Scientist: The target is venom allergen 4 from the fire ant Solenopsis geminata, and the site is a mostly helical surface with adjoining loops. Our binder is a nanobody.

Target sequence: VDIKELKIMNRILEKCIRTVPKGENDPINPLKNVNVLYCAFSKRGIFTPKGVNTKQYINYCEKTIINPADIKQCKKLISKCIKKVYDRPGPIIERSKNLLSCVLKKGVLELTVYGKKK

Starting nanobody: EVQLVESGGGLVQPGGSLRLSCAASGFFLSYSAMSWVRQAPGKGLEWVAVINFDGNRTDYVDSVKGRFTISRDNAKKSLYLQMNSLRAEDTAVYYCARGYLLGPHPSDAIDVRGQGTLVTVSS

The predicted pose of the binder on its target:
């Protein structure tokens, strides 16, 4: 866990939540909104116009998660999404948003803020 | 900016009840897990209760289970702690706290807390 990074990301997320265009089909939880997450990771330099820095994105699990087993699972799920949807041909922005959608569907967010419990 | 202001503390007899409130402003309650933590005189912070963003999951430290209830009203930007069957050992300053948006649960890490409200349980 990197407290300095968590504080920076909180400020960025708050700005992205306010500034990203809103749609009728947006999730109630804005942390599940792909456009909010794309905005936030772009401001941190992990997502760029040249593509996603996949090593930095995978290693971001270490900045947000305390439990080592959950860090390992987070990295595994992101890596699977990279192979499944990001490494396919297509426009960089579409591939980046498909990566975030895959990661959300795999429950990566729940490894952090909500804590997974059986 | 996020601000958290606690209220509802005071002096109460053992066995009595109090309801603490936390008013939040700025960024919102509706996408944050929230907690109550307390600090008894001369002691460190102790986590008391936690509630997730939509209120459907809660958890408590064992010493308050069955006596305390955490709740939230996202429309009113408010967090509450109903404290029943109070005991002398519940005497503490109680703080409302927010966790990180993409970070550990607020029982493990706190981004913002208020200034606190004093609860004294004494005969």
């Amino acid at each position: 866990v990197d407290i300095k990074e968590l504080k920076i990301m909180n400020r960025i997320l708050e700005k992205c939540i306010r500034t990203v265009p809103k749609g009728e089909n947006d999730p109630i939880n804005p942390l599940k909104n792909v456009n909010v997450l794309y905005c936030a990771f772009s401001k941190r330099g992990i997502f760029t116009p040249k593509g996603v820095n996949t090593k930095q994105y995978i290693n971001y699990c270490e900045k947000t998660i305390i439990n080592p087993a959950d860090i390992k699972q987070c990295k595994k799920l992101i890596s699977k999404c990279i192979k499944k949807v990001y490494d396919r041909p297509g426009p960089i922005i579409e591939r980046s948003k498909n990566l975030l959608s895959c990661v959300l569907k795999k429950g990566v967010l729940e490894l952090t803020v909500y804590g997974k419990k059986k | 900016e996020v601000q958290l202001v606690e209220s509802g503390g005071g002096l109460v007899q053992p066995g009595g009840s109090l309801r603490l409130s936390c008013a939040a402003s700025g960024f919102f309650l509706s996408y944050s897990a929230m907690s109550w933590v307390r600090q008894a005189p001369g002691k460190g912070l102790e986590w008391v209760a936690v509630i997730n963003f939509d209120g459907n999951r809660t958890d408590y430290v064992d010493s308050v289970k069955g006596r305390f209830t955490i709740s939230r009203d996202n429309a009113k930007k408010s967090l509450y702690l109903q404290m029943n069957s109070l005991r002398a050992e519940d005497t503490a300053v109680y703080y409302c706290a927010r966790g990180y948006l993409l970070g550990p649960h607020p029982s493990d890490a706190i981004d913002v807390r208020g200034q606190g409200t004093l609860v004294t349980v004494s005969s």

Colleague: Structures and binding verdicts alike are computed, with no experiment behind them. Numbering runs sequentially along each chain, not by an antibody scheme.

Scientist: How would binding shift with threonine in place of the binder's Leu101, in CDR3?

Colleague: It is predicted to stay about level, so leucine remains. Threonine keeps the contacts with target Asn10, Leu13 and Leu31 and adds hydrogen bonds, but binder Arg98 loses its salt bridge to target Glu14, perhaps offsetting them.

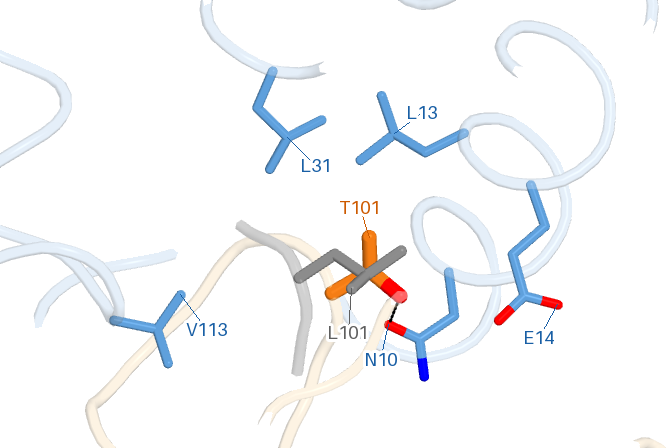
Threonine (new, orange) in place of binder Leu101 (old, gray), with target residues including Asn10, Leu13 and Leu31 in blue. These views use one predicted model apiece and draw its polar contacts as dashes; some don't hold up in repeat predictions, and the text doesn't count them.

Scientist: Would phenylalanine in place of neighboring Tyr100 be worth keeping?

Colleague: Yes, predicted binding improves, making this mutant the incumbent, the design we build on. Both rings lie against target Ile3, Leu6, Lys7 and Asn10, so this partly greasy patch may simply prefer a ring without a hydroxyl. Binder Asp111 also gains a salt bridge to target Lys7.

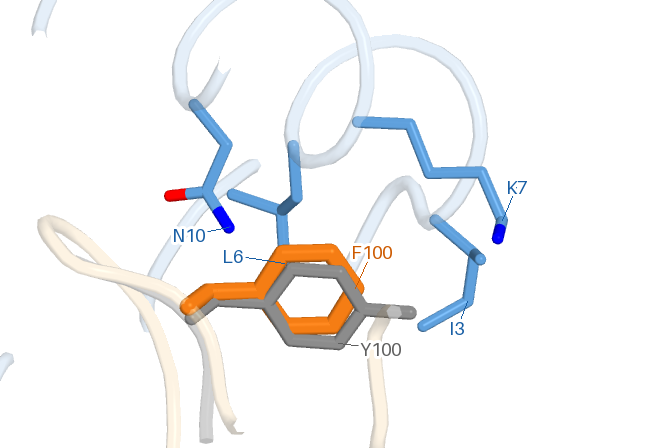
Phenylalanine in place of Tyr100, beside target Ile3, Leu6, Lys7 and Asn10.

Scientist: Good or bad: tryptophan in place of Phe53 in CDR2, with glutamate in place of Asp111 in CDR3?

Colleague: Bad, by prediction, so both are dropped. The larger ring extends from target Asn29 to Ile28 and Pro30. Glutamate keeps the salt bridge to target Lys7 but loses the links to Arg11 and Asn10, which may outweigh that gain.

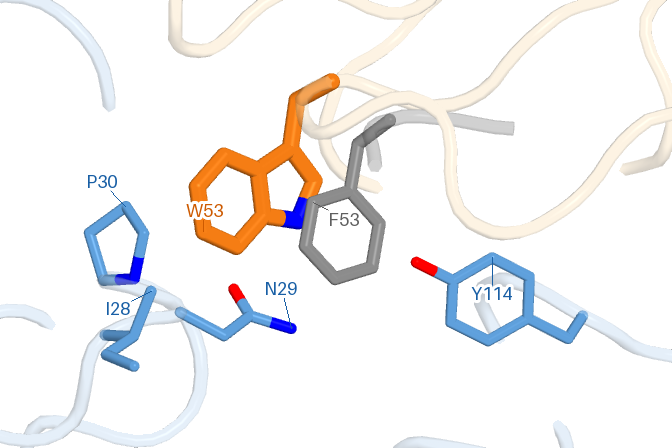
Tryptophan in place of Phe53, beside target Ile28, Asn29, Pro30 and Tyr114.

Scientist: What happens with asparagine in place of Arg98 and isoleucine in place of Phe100?

Colleague: Modelled binding weakens sharply, and the incumbent stays. No reliable pose emerges. The pair removes a salt bridge to target Glu14 and the ring against target Ile3 and Leu6, and either loss could matter.

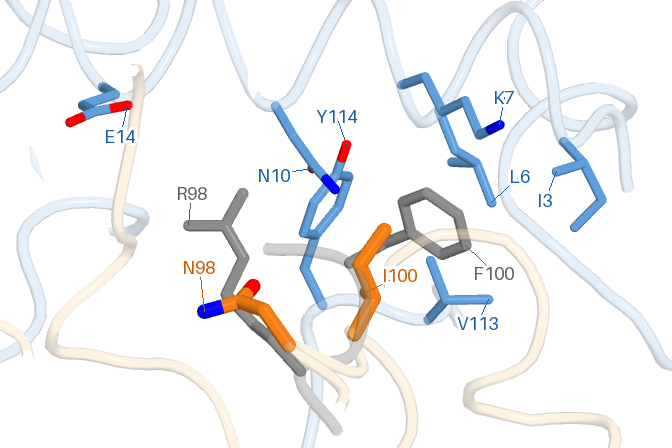
Asparagine and isoleucine in place of Arg98 and Phe100, with target Ile3, Leu6, Lys7 and Glu14.

Scientist: Would you keep tyrosine in place of Ser32 in CDR1, plus phenylalanine in place of Histidine's position in CDR3, His105?

Colleague: Yes, computed binding improves, and both join the incumbent. Serine had no steady contact, whereas tyrosine reaches far enough to hydrogen-bond with target Asn10 and Glu14. Histidine only grazed target Gly115, while phenylalanine rests on Val113. Either mutation, or both, could be responsible.

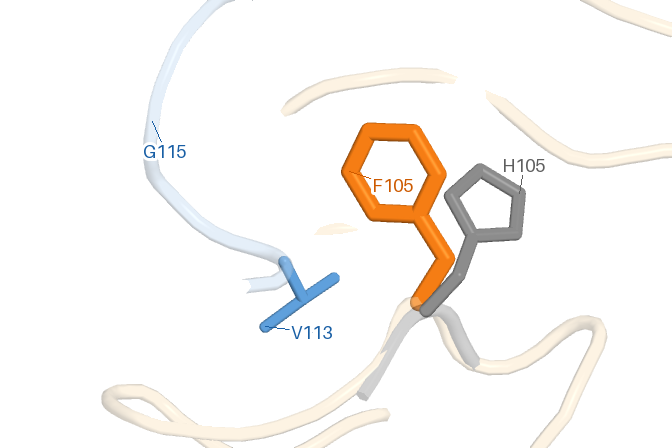
Phenylalanine in place of His105, near target Val113 and Gly115.

Scientist: Is tryptophan in place of Phe53 good or bad alongside tyrosine in place of CDR3's Pro106?

Colleague: Very bad in the prediction, so neither is adopted. Phenylalanine touched target Tyr114, and proline had no steady partner. The mutant cannot be placed with confidence, so contacts offer no explanation.

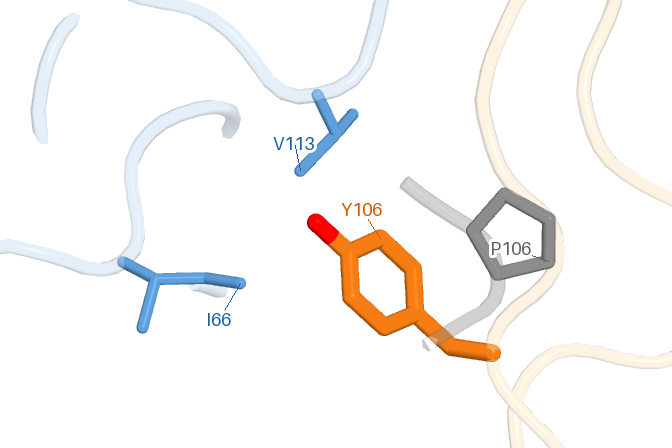
Tyrosine in place of Pro106, with target Ile66 and Val113.

Scientist: How does binding respond to leucine in place of Phe28 in CDR1, together with tryptophan in place of Phe53?

Colleague: It is expected to strengthen, and this becomes the incumbent. Tryptophan keeps the contact with target Tyr114 and adds the loop residues Ile28 and Asn29. Leucine gives up the old ring's packing against target Arg18 and only brushes Glu14 and Ile17. Tryptophan's broader coverage may help, but the mutations arrive together.

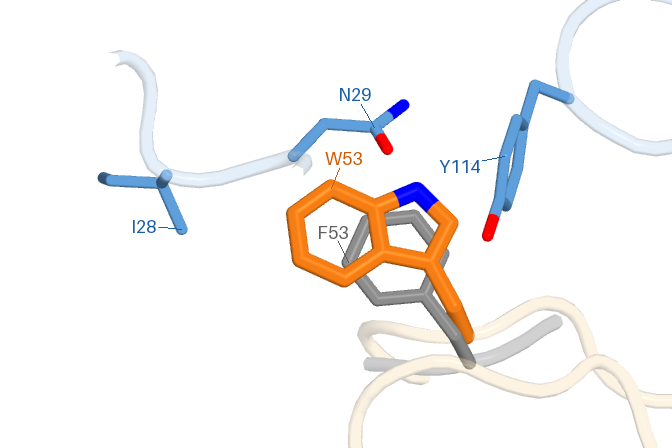
Tryptophan in place of Phe53, beside target Ile28, Asn29 and Tyr114.

Scientist: Is tyrosine in place of the new Leu28 worth adopting?

Colleague: Not especially; predicted binding barely changes, and leucine stays. Tyrosine reaches target Arg18, but binder Tyr31 and Trp53 lose contacts with target Tyr114, possibly an even trade.

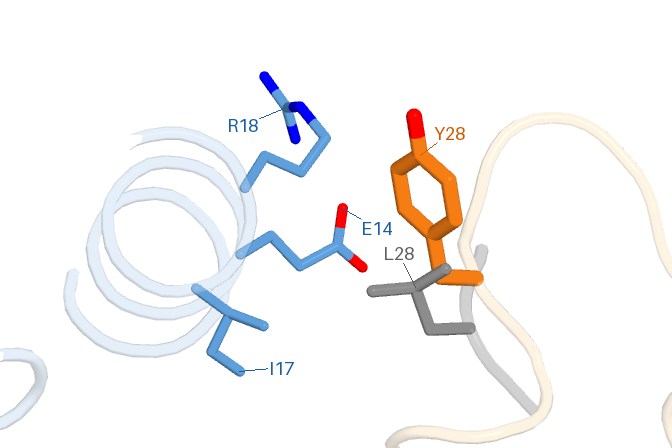
Tyrosine in place of Leu28, near target Glu14, Ile17 and Arg18.

Scientist: Good or bad: glutamate in place of Ser30, in CDR1?

Colleague: Neither, as modelled, so serine stays. Neither residue holds a steady contact with the target, which probably explains the indifference.

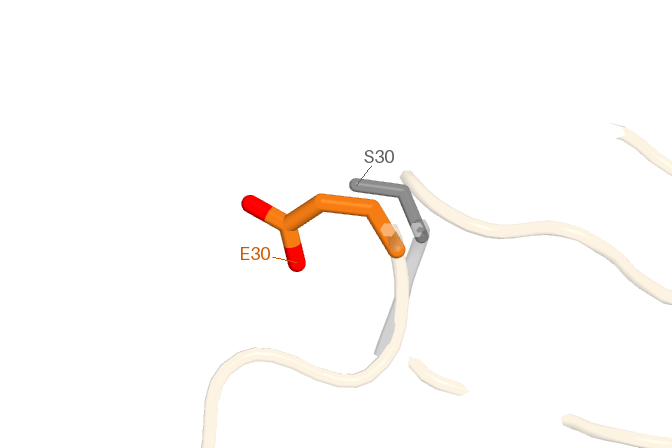
Glutamate in place of Ser30, with no target residue close enough to draw.

Scientist: Where does binding go with phenylalanine in place of Leu102 and histidine in place of Gly103?

Colleague: Far down, in the prediction, so both are discarded. Leucine touched target Thr64, and glycine made a backbone hydrogen bond with target Val113. Bulkier residues may crowd this part of CDR3, though there is no trustworthy pose to confirm it.

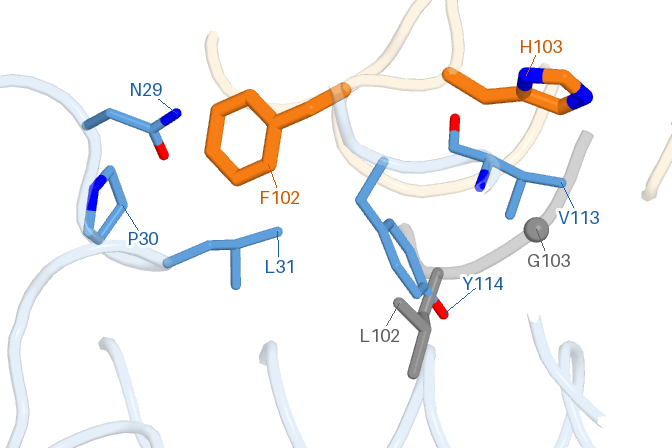
Phenylalanine and histidine in place of Leu102 and Gly103, the old binder overlaid on the new pose, with target Asn29, Leu31 and Tyr114.

Scientist: Would valine in place of Trp53 be worth having?

Colleague: Not particularly; computed binding is similar, and tryptophan stays. Valine touches target Tyr114 but loses Ile28 and Asn29, suggesting that covering that loop is dispensable here.

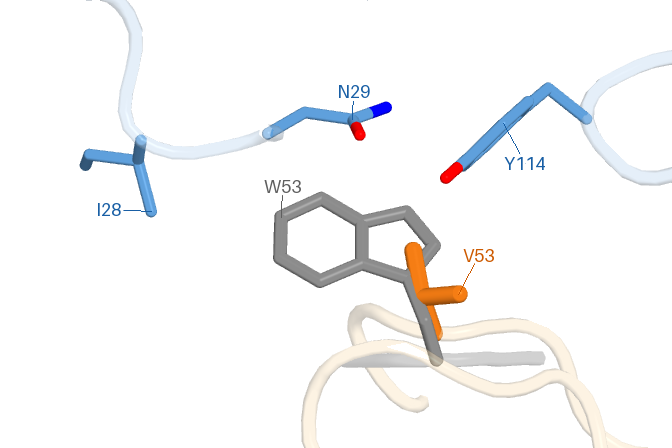
Valine in place of Trp53, with target Ile28, Asn29 and Tyr114.

Scientist: And tyrosine in place of Pro106 alone: good or bad?

Colleague: Good, by prediction, and it enters the incumbent. Proline only skimmed target Val113, while tyrosine lies against target Tyr114 and Lys117, plausible partners for an aromatic ring. Binder Leu28 also gains a backbone hydrogen bond to target Glu14. The binder's Trp53 and Tyr106 fared very badly together when it still had Phe28, so context appears to matter.

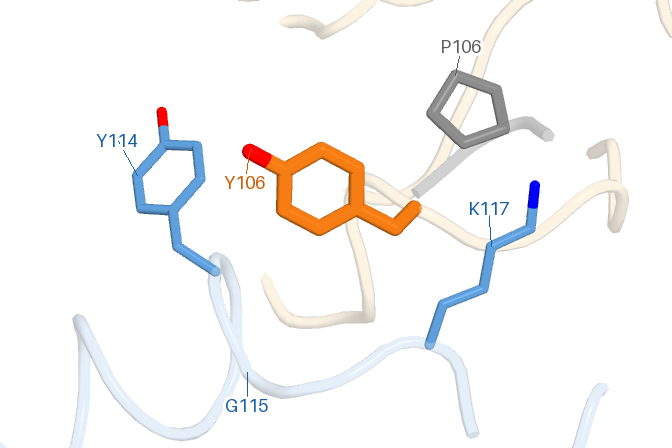
Tyrosine in place of Pro106, the old binder overlaid on the new pose, with target Tyr114, Gly115 and Lys117.

Scientist: How would binding shift with lysine in place of Arg57, in CDR2?

Colleague: Hardly at all, as modelled, so arginine remains. Both long, positive side chains lean on target Tyr114 and seem interchangeable.

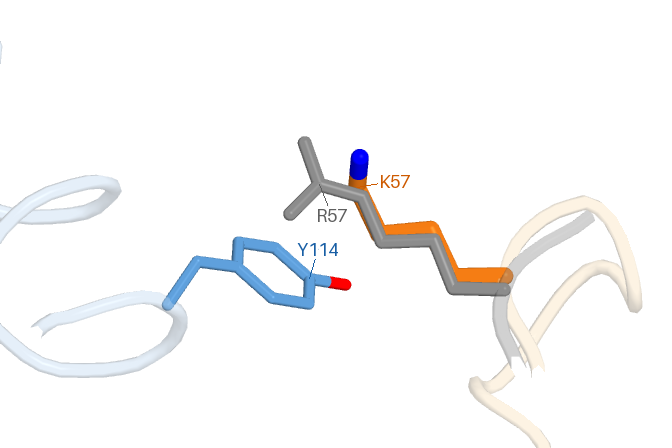
Lysine in place of Arg57, beside target Tyr114.

Scientist: Should we keep valine in place of Leu28?

Colleague: No, predicted binding declines. Leucine contacts target Glu14 and Arg18 and makes that backbone hydrogen bond. Valine holds neither partner, perhaps because it is shorter and branches nearer the backbone.

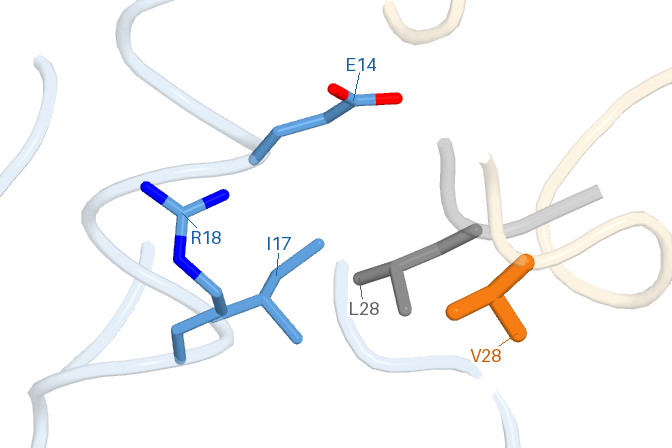
Valine in place of Leu28, with target Glu14, Ile17 and Arg18.

Scientist: Is glutamate in place of Leu28 good or bad?

Colleague: Bad for computed binding, so leucine stays. The same contacts vanish. Glutamate forms no steady pairing with target Arg18, and target Glu14 may repel it.

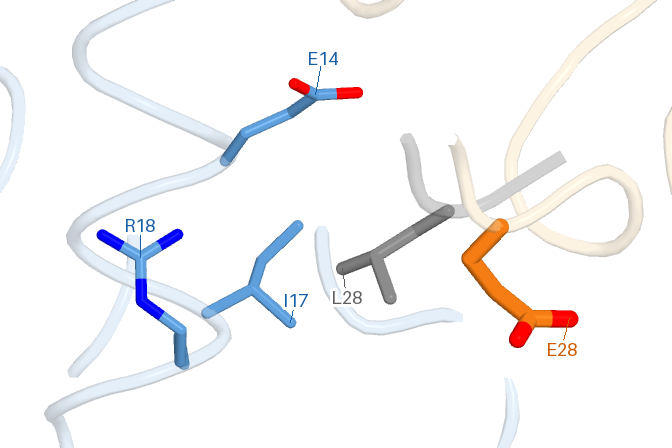
Glutamate in place of Leu28, with target Glu14, Ile17 and Arg18.

Scientist: What changes with histidine in place of Leu28 and glutamate in place of Asp111?

Colleague: Expected binding is about the same, and the incumbent stands. Glutamate preserves the hydrogen bond to target Asn10. Histidine loses leucine's contacts without an evident penalty for the pair, so lost contacts alone may not explain the previous two mutants.

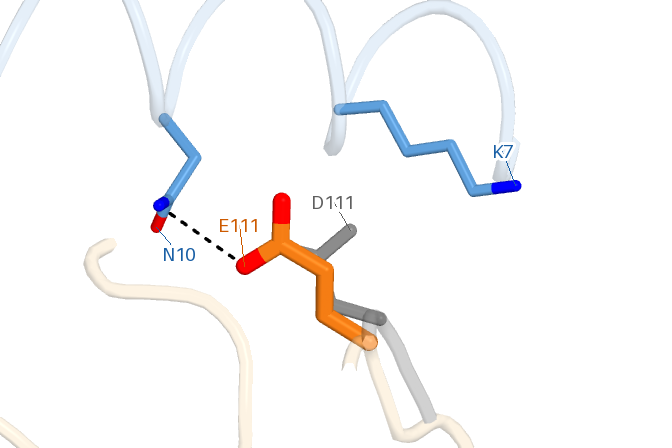
Glutamate in place of Asp111, near target Lys7 and Asn10.

Scientist: Would asparagine in place of Pro104 and glutamine in place of Tyr106 be worth keeping?

Colleague: No, predicted binding falls steeply, leaving no dependable pose. Proline sat against target Ile66, and tyrosine against target Tyr114 and Lys117. Flexible polar replacements may sacrifice both that packing and the shape of CDR3.

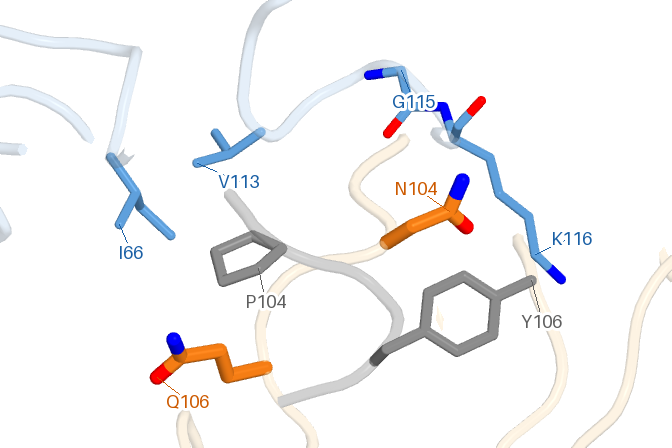
Asparagine and glutamine in place of Pro104 and Tyr106, the old binder overlaid on the new pose, with target Ile66, Val113, Gly115 and Lys116.

Scientist: Good or bad: serine in place of Tyr32 and serine in place of Gly103?

Colleague: Very bad, as modelled, and neither is kept. The ring that packed against target Asn10 and hydrogen-bonded to Glu14 is gone, and a side chain appears where glycine lay near target Leu6 and Val113. The pose is too uncertain to divide the blame.

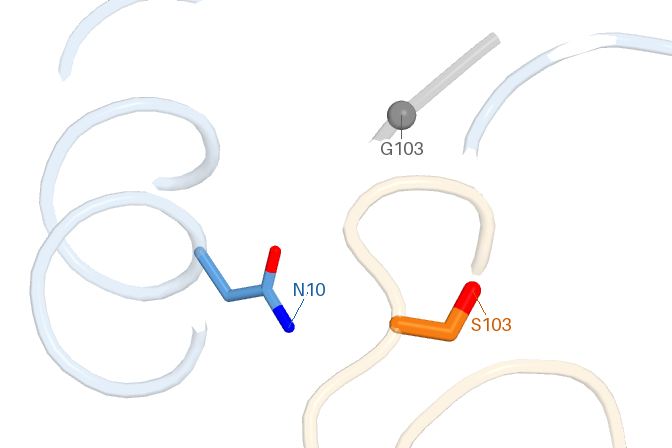
Serine in place of Gly103, the old binder overlaid on the new pose, with target Asn10.

Scientist: Which design comes out best overall?

Colleague: The incumbent carrying Leu28, Tyr32, Trp53, Phe100, Phe105 and Tyr106. It is predicted to bind far better than the starting nanobody, with a confidently modelled interface.

Final sequence: EVQLVESGGGLVQPGGSLRLSCAASGFLLSYYAMSWVRQAPGKGLEWVAVINWDGNRTDYVDSVKGRFTISRDNAKKSLYLQMNSLRAEDTAVYYCARGFLLGPFYSDAIDVRGQGTLVTVSS

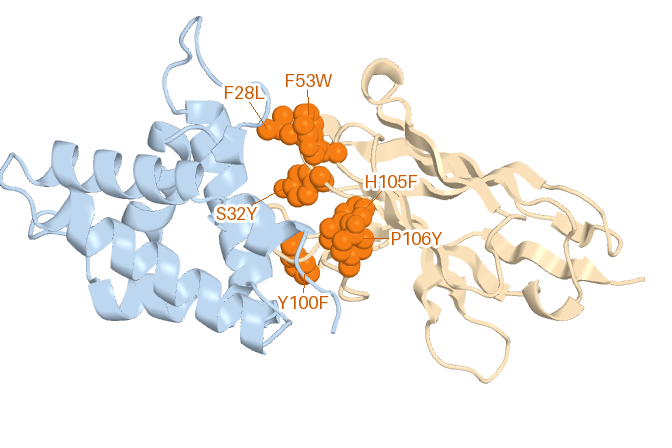
The final complex, with the target pale blue, the binder pale orange and the changed side chains as orange spheres.

Scientist: So what does this target want from a binder?

Colleague: The predictions favor a largely hydrophobic CDR3. Binder Phe100 covers target Ile3, Leu6 and Lys7, binder Leu101 meets target Leu13 and Leu31, and binder Leu102 and Pro104 touch target Met9 and Ile66, respectively. Aromatics at binder positions 105 and 106 engage target Val113, Tyr114 and Lys117.

Beside that packing, they favor hydrogen bonds: to target Asn10 from the CDR3 backbone and an acidic residue at binder position 111, and to target Glu14 from binder Tyr32. Leucine or tyrosine suits binder position 28, while positions 30, 53 and 57 tolerate the single mutations tried.

They disfavor valine or glutamate at binder position 28. Paired mutations that strip the ring from binder position 32, 100 or 106, or replace Gly103, fare very badly, though no member of those pairs can be blamed alone.